The starting design is an antibody Fv that reaches its target mainly through VH CDR-H3, which lies across aromatic strand and loop residues, while CDR-H1, CDR-H2 and parts of VL meet a neighbouring helix. The target is a bacterial Activator of Hsp90 ATPase homologue 1/2-like C-terminal domain-containing protein.

Target sequence: MLLDLEVSSSLEINASKEKVWKGLTDPDIIKDYLYGTNTVTDWKVGSEILFQGEWEGKQYRDKGVILEIIPNELISYSYWSGFSGIEDKPENYSTVTYKIEPVGDDRTKFTWVQKGFASEQNYEHSNSGMEEFLKSIKAVIEK

Starting design: VH: QVQLVQSGAEVKKPGSSVKVSCKASGGTYPSSFAHWVRQAPGQGLEWIGRIDLNSGTTNYNQKFKGRATITADKSTSTAYMELSSLRSEDTAVYYCARDLFFMDRVSLYWGQGTLVTVSS VL: QIQLTQSPSSLSASVGDRVTITCSASSSVYNIYWYQQKPGKAPKAWIYYTKVLFSGVPSRFSGSGSGTDYTLTISSLQPEDFATYYCQQYDSLPYTFGGGTKVEIK

Folding the sequences together gives this model.
């Protein structure tokens, strides 16, 4: 059972919305800001999304389902990890949403929203780290 | 791997203060919190407080009534805990701990401990 | 503040035994962490979120529970498992530990 909490953070990226979209959907670019995580999906509503890799000697395979796609504007997917401490059941999936809003020539507002957390500690960790995480995404995309 | 190295043992008189340092090295994932925990001889573990390494926000066990102060210096990757108005009951091994967090994955690393002895 | 009561405070067991340690919370918590500590050493992180093993922890260890009642189980005790085990809650400030369970060789 997830806590009804939300983490939301935004920043501006010095790139077009199309370049931001590529950075959010190209698995090779995603690896650079997700610490080597292999992202596997076709980015179609109803399809599975997988986040795979190795962390401290343990394989991980987090998963979800693509909920909404509006090209260059919005991505939403459900998300569950076997490391969350809660069972793989539909009610235990969080929702992650990426929002992309052009704000000028080669300037884009990117927003990450995550709803639903397995525990207060998961929430506190996510909330504490989100701004720095978005800065790393920005740095990778702007290269 | 993250390694936490704490400052050396200290002998203090009642009423004085002690400041223990905890320097982190290694690791590639962001950490969220640094914690301080103590263990009196022959006793269990007691949480003192934490600092959010990103925001600087602190939380303390009220038992310490403002005697504990936790700080961090991001440029040196070092966290500090200062305990004032020391009493003999404060004799303990003081541990720092840091968590690393990535997509629901947690690692929690402990320093080697710092013995603080309070005696007259 | 949430108090954690561990039971038993100590136990003696033989290599190969199944060992169960309990941790009871004074009010409901979402998760319990477990730590292993050997004499003269810092605690080691063992289990987080009630049942997820930290890296390097042998699969003979498991955790379970919900609400106020939690357990750590060692399915087949090994010589290196003789230690003191602590539970901890991270749900409510101040964070608190159980009193420990010392596991000794019989």
């Amino acid at each position: 059972m997830l806590l009804d909490l939300e983490v939301s953070s935004s920043l501006e990226i010095n790139a077009s919305k199309e370049k931001v979209w590529k950075g959010l959907t190209d698995p090779d670019i995603i690896k650079d800001y997700l610490y080597g995580t292999n992202t596997v999906t076709d980015w179609k509503v109803g399809s599975e999304i997988l986040f795979q890799g190795e962390w401290e000697g343990k394989q991980y395979r987090d998963k979800g389902v693509i909920l909404e796609i509006i090209p260059n504007e919005l991505i939403s997917y459900s998300y569950w990890s076997g490391f969350s401490g809660i069972e793989d059941k539909p009610e235990n999936y969080s929702t992650v949403t990426y929002k992309i809003e052009p704000v000028g020539d080669d300037r884009t507002k990117f927003t990450w929203v995550q709803k639903g957390f397995a525990s207060e500690q998961n929430y506190e960790h996510s909330n504490s780290g989100m701004e720095e995480f978005l800065k790393s995404i920005k740095a990778v995309i702007e290269k | 791997q993250v390694q936490l190295v704490q400052s050396g043992a200290e002998v203090k008189k009642p009423g004085s203060s002690v400041k223990v340092s905890c320097k982190a090295s290694g690791g590639t994932y962001p950490s969220s919190f640094a914690h301080w925990v103590r263990q009196a001889p022959g006793q269990g573990l007691e949480w003192i407080g934490r600092i959010d390494l990103n925001s600087g926000t602190t939380n303390y066990n009220q038992k310490f009534k403002g005697r504990a102060t936790i700080t961090a210096d991001k440029s040196t990757s070092t966290a500090y805990m200062e305990l004032s108005s020391l009493r003999s009951e404060d004799t303990a091994v003081y541990y720092c701990a840091r968590d690393l967090f990535f997509m629901d994955r947690v690692s929690l690393y402990w320093g080697q401990g710092t013995l603080v002895t309070v005696s007259s | 503040q949430i108090q954690l009561t561990q039971s038993p405070s100590s136990l003696s067991a033989s290599v190969g035994d199944r060992v169960t340690i309990t941790c009871s919370a004074s009010s409901s918590v979402y998760n319990i962490y477990w730590y292993q500590q050997k004499p003269g050493k810092a605690p080691k992180a063992w289990i987080y979120y009630t049942k997820v093993l930290f890296s390097g922890v042998p699969s003979r260890f498991s955790g379970s529970g919900s609400g106020t009642d939690y357990t750590l189980t060692i399915s087949s005790l090994q010589p290196e498992d003789f230690a003191t085990y602590y539970c901890q809650q991270y749900d409510s400030l101040p964070y608190t530990f159980g009193g420990g369970t010392k596991v000794e060789i019989k």

Numbering runs sequentially along each chain. All structures and outcomes come from computational prediction, not measurement. Each candidate is compared with its parent, the best design so far.

## VH Y29F

What happens when VH Y29F removes a hydroxyl from CDR-H1? The candidate scores level with the parent, which stays. Tyrosine rests against target Y35 and W55, whereas phenylalanine finds no lasting partner, so that packing seems dispensable.

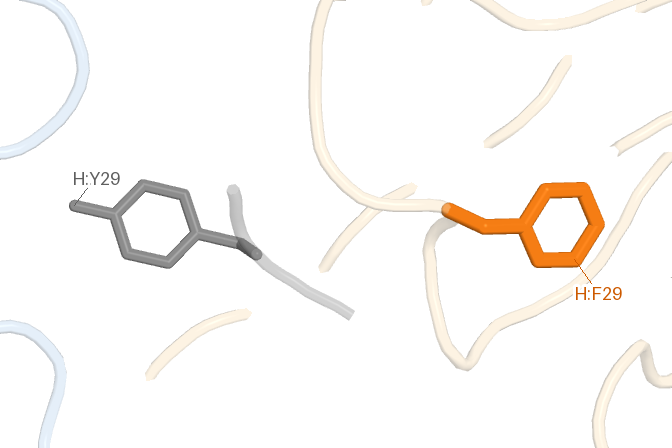
VH Y29F, with the parent overlaid on the new pose, shows the old side chain gray and the new orange; target residues, blue elsewhere, are too distant to appear. Only one of the repeated predictions is pictured each time, with dashes for its possible hydrogen bonds; a bond that most other predictions lack is treated as absent in the text.

## VH Y29V

And if VH Y29V removes the ring altogether? Again the prediction is about even, and tyrosine stays. Valine only grazes target Y35 and W55, suggesting that this position needs no aromatic ring.

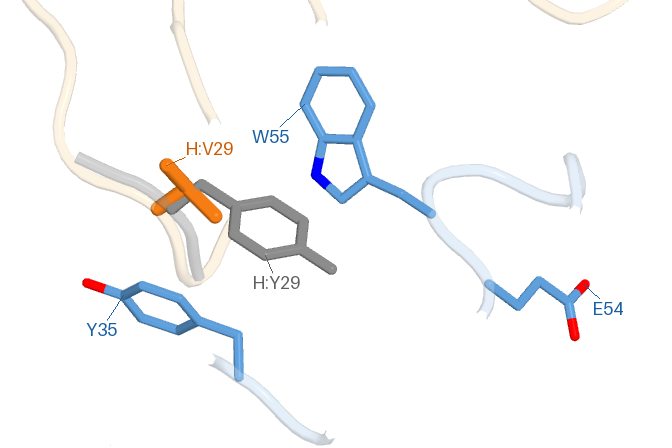
VH Y29V beside target Y35, E54 and W55.

## VH D52L

How does CDR-H2 take a hydrophobic residue, with VH D52L? The predicted loss is large. Aspartate hydrogen-bonds to target S128 on the helix, which leucine's side chain cannot do. That may be the cause, but the candidate cannot be placed reliably.

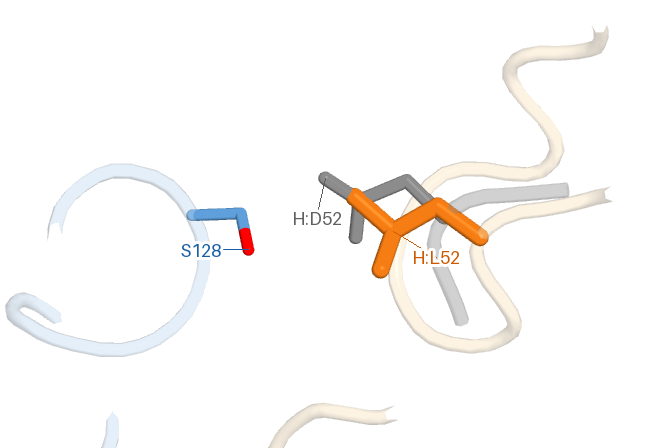
VH D52L near target S128.

## VH V106A

What comes of shortening a CDR-H3 side chain with VH V106A? It scores below the parent. Valine brushes target W55 and H125, alanine only W55, and VH M103 loses target F51. Perhaps valine helps shape the loop.

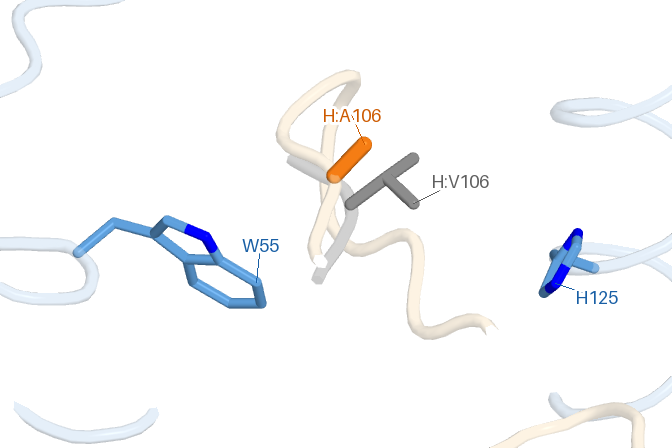
VH V106A with target W55 and H125.

## VH R50G

Suppose VH R50G strips a side chain from CDR-H2: what follows? The change is predicted to destabilize the complex. Arginine's salt bridge to target E124 disappears, as does the hydrogen bond from VL Y95 to that glutamate, which probably wants a positive partner.

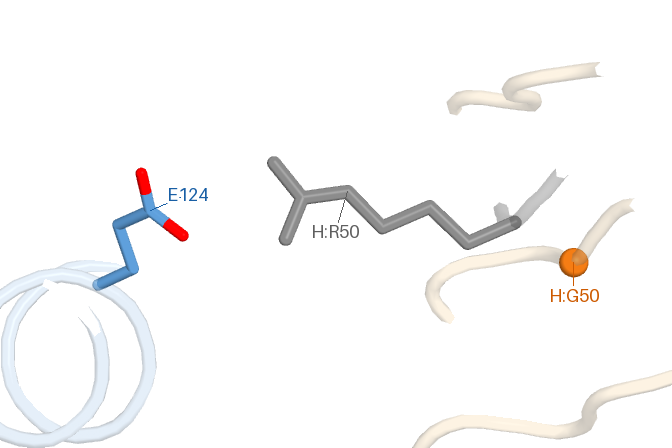
VH R50G beside target E124.

## VH R105V and VL F54Q

What about VH R105V in CDR-H3 together with VL F54Q in CDR-L2? The pair brings a predicted loss. Valine keeps target W55 and F83 but gives up Y60 and the salt bridge to D62. VL position 54 trades a faint contact with target K58 for faint ones with W55 and E56. A new salt bridge from VH K74 to target E132 apparently fails to compensate, though this candidate cannot separate the two changes.

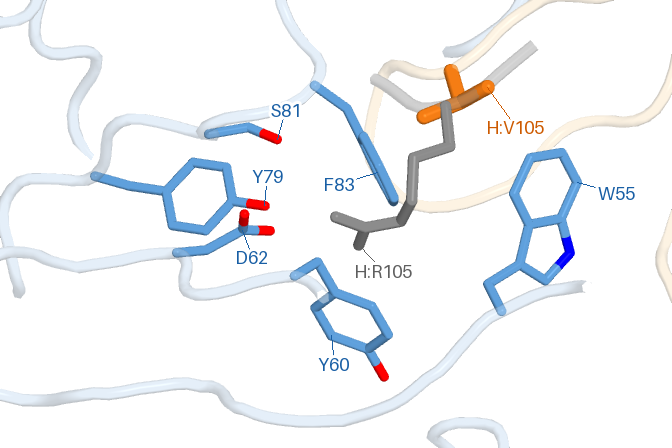
VH R105V among target W55, Y60, D62 and F83.

## VL Y90A

Where does VL Y90A, removing a ring from CDR-L3, leave the design? It scores above the parent and replaces it. Tyrosine presses against target Q121, which alanine hardly reaches, while VH M103 gains a backbone hydrogen bond to target Y79. Less bulk may let CDR-H3 settle differently.

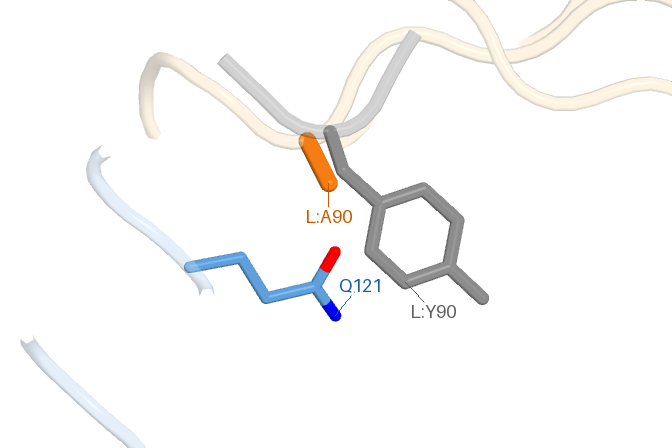
VL Y90A next to target Q121.

## VH F102I

How does a branched side chain compare with a ring in CDR-H3, with VH F102I? The result is a predicted loss. Phenylalanine touches target L34, Y35, W55 and Y60 in this parent; isoleucine retains only Y35 and W55. A broad, flat ring probably fills this aromatic patch better.

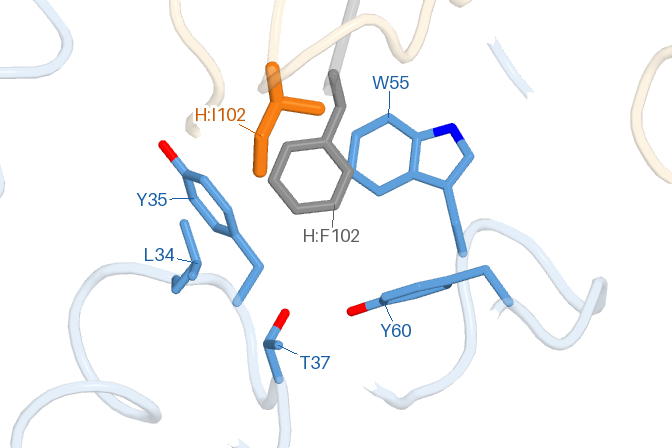
VH F102I among target L34, Y35, W55 and Y60.

## VH D52R and VL S55R

What do arginines do in CDR-H2 and CDR-L2, through VH D52R and VL S55R? They are predicted to destabilize the complex greatly. In the parent, the aspartate hydrogen-bonds to target S128 and the serine to the backbone of target E56. Arginine may be too long for either spot, but without a trustworthy pose, neither change can be singled out.

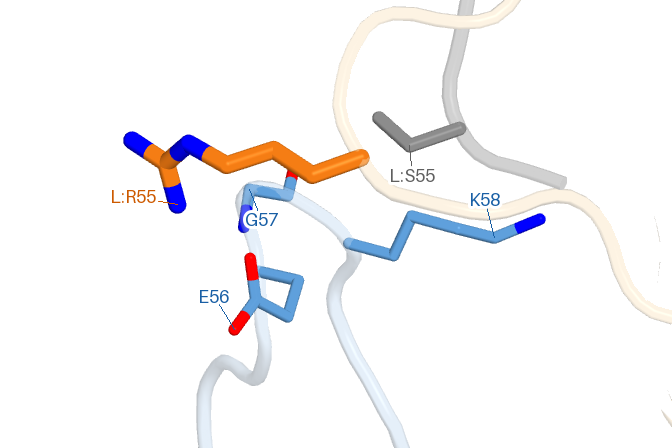
VL S55R near target E56, G57 and K58.

## VH R105V

How does VH R105V fare alone, on the parent carrying VL Y90A? It scores far below, with no dependable placement. Arginine lies against target W55, Y60 and F83 while pairing with D62, and valine has neither its reach nor its charge. This suggests that valine contributed to the earlier pair's loss.

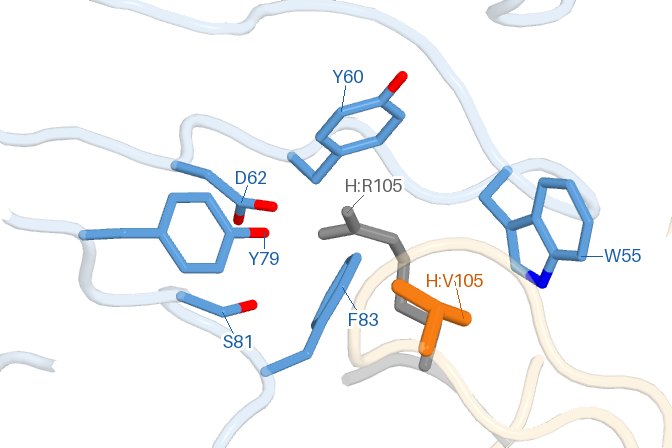
VH R105V with target W55, Y60, D62 and F83.

## VH D99S

What if VH D99S puts a smaller, neutral residue in CDR-H3? A large predicted loss follows. Aspartate sits against target H125 and hydrogen-bonds to it. Serine may be too short or miss the charge, though its own pose is too uncertain to tell.

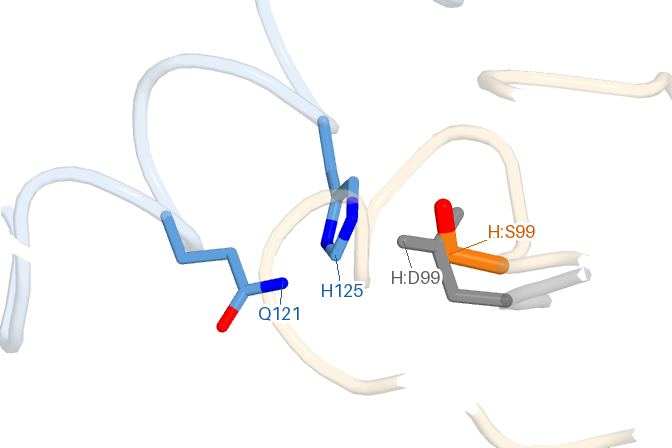
VH D99S, overlaid on the parent's pose, with target Q121 and H125.

## VH M103H

How is a polar ring received in CDR-H3, with VH M103H? The candidate scores below the parent. Methionine nestles against target L34, F51 and Y79, with a backbone hydrogen bond to Y79; histidine keeps only the Y79 packing. This hydrophobic pocket seems to prefer a flexible, nonpolar chain.

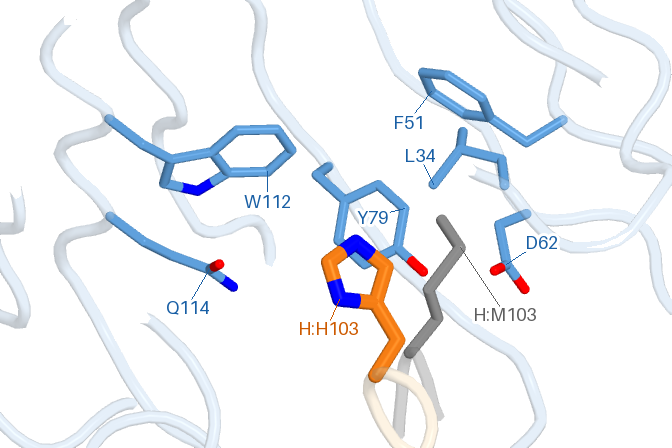
VH M103H among target L34, F51 and Y79.

## VL N31S

Does VL N31S, a modest swap in CDR-L1, matter? It is predicted to stabilize the complex and is carried forward. Both residues merely skim target S119, so the local contacts explain little. Elsewhere, VL Y30 gains target S119 and VL Y49 gains N122 and a hydrogen bond to H125, while some VH contacts lapse, including M103's backbone bond.

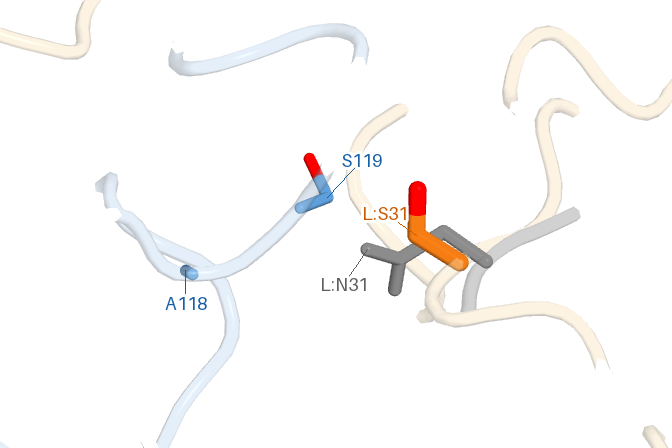
VL N31S beside target A118 and S119.

## VL Y30S and VL L93F

What results from VL Y30S in CDR-L1 plus VL L93F in CDR-L3? A predicted gain makes this the new parent. Tyrosine touches target L3 and S119; serine keeps S119 and hydrogen-bonds to the backbone of E120, perhaps fitting the start of the helix more closely. Neither residue at VL position 93 holds a target contact, but an indirect effect is possible, so the credit belongs to the pair.

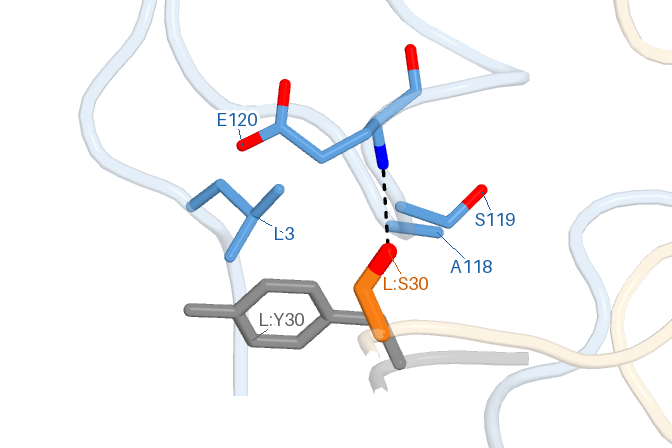
VL Y30S with target L3, S119 and E120.

## VH R105S

How does a small polar residue serve in CDR-H3, with VH R105S? It scores far below the parent. Serine retains target W55 and F83 but loses Y60 and the D62 salt bridge. As with valine, the missing length and charge are the likely reason.

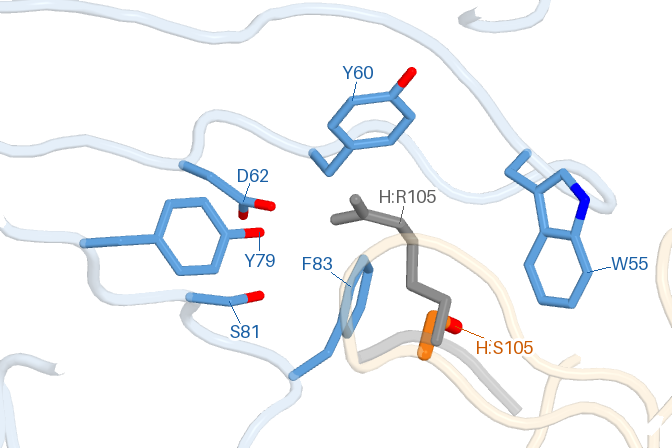
VH R105S among target W55, Y60, D62 and F83.

## What the target wants

The best design carries VL Y30S, N31S, Y90A and L93F, with VH unchanged. It scores far above the start, and its interface is confidently predicted.

Final design: VH: QVQLVQSGAEVKKPGSSVKVSCKASGGTYPSSFAHWVRQAPGQGLEWIGRIDLNSGTTNYNQKFKGRATITADKSTSTAYMELSSLRSEDTAVYYCARDLFFMDRVSLYWGQGTLVTVSS VL: QIQLTQSPSSLSASVGDRVTITCSASSSVSSIYWYQQKPGKAPKAWIYYTKVLFSGVPSRFSGSGSGTDYTLTISSLQPEDFATYYCQQADSFPYTFGGGTKVEIK

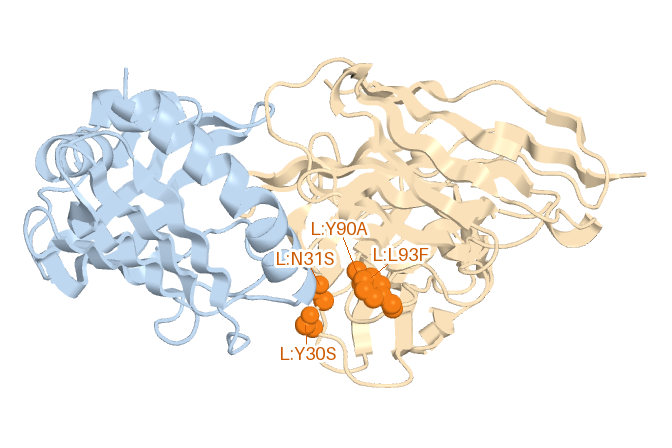
The final complex, with the target pale blue, the binder pale orange and the changed side chains as orange spheres.

The predictions favor an interface carried by VH CDR-H3: aromatic F102 against target L34, Y35 and W55, flexible hydrophobic M103 against target F51 and Y79, and long, positive R105 reaching target D62. Along the helix they favor matched polar partners, with VH R50 for target E124, VH D99 for H125 and VH D52 for S128. In VL they favor small residues at 31 and 90, and serine at 30 together with phenylalanine at 93.

VH position 29 tolerates phenylalanine or valine. The predictions argue against shortening VH R50, R105 or V106, replacing VH D52 or D99, removing the ring of VH F102, or putting a polar ring at VH M103.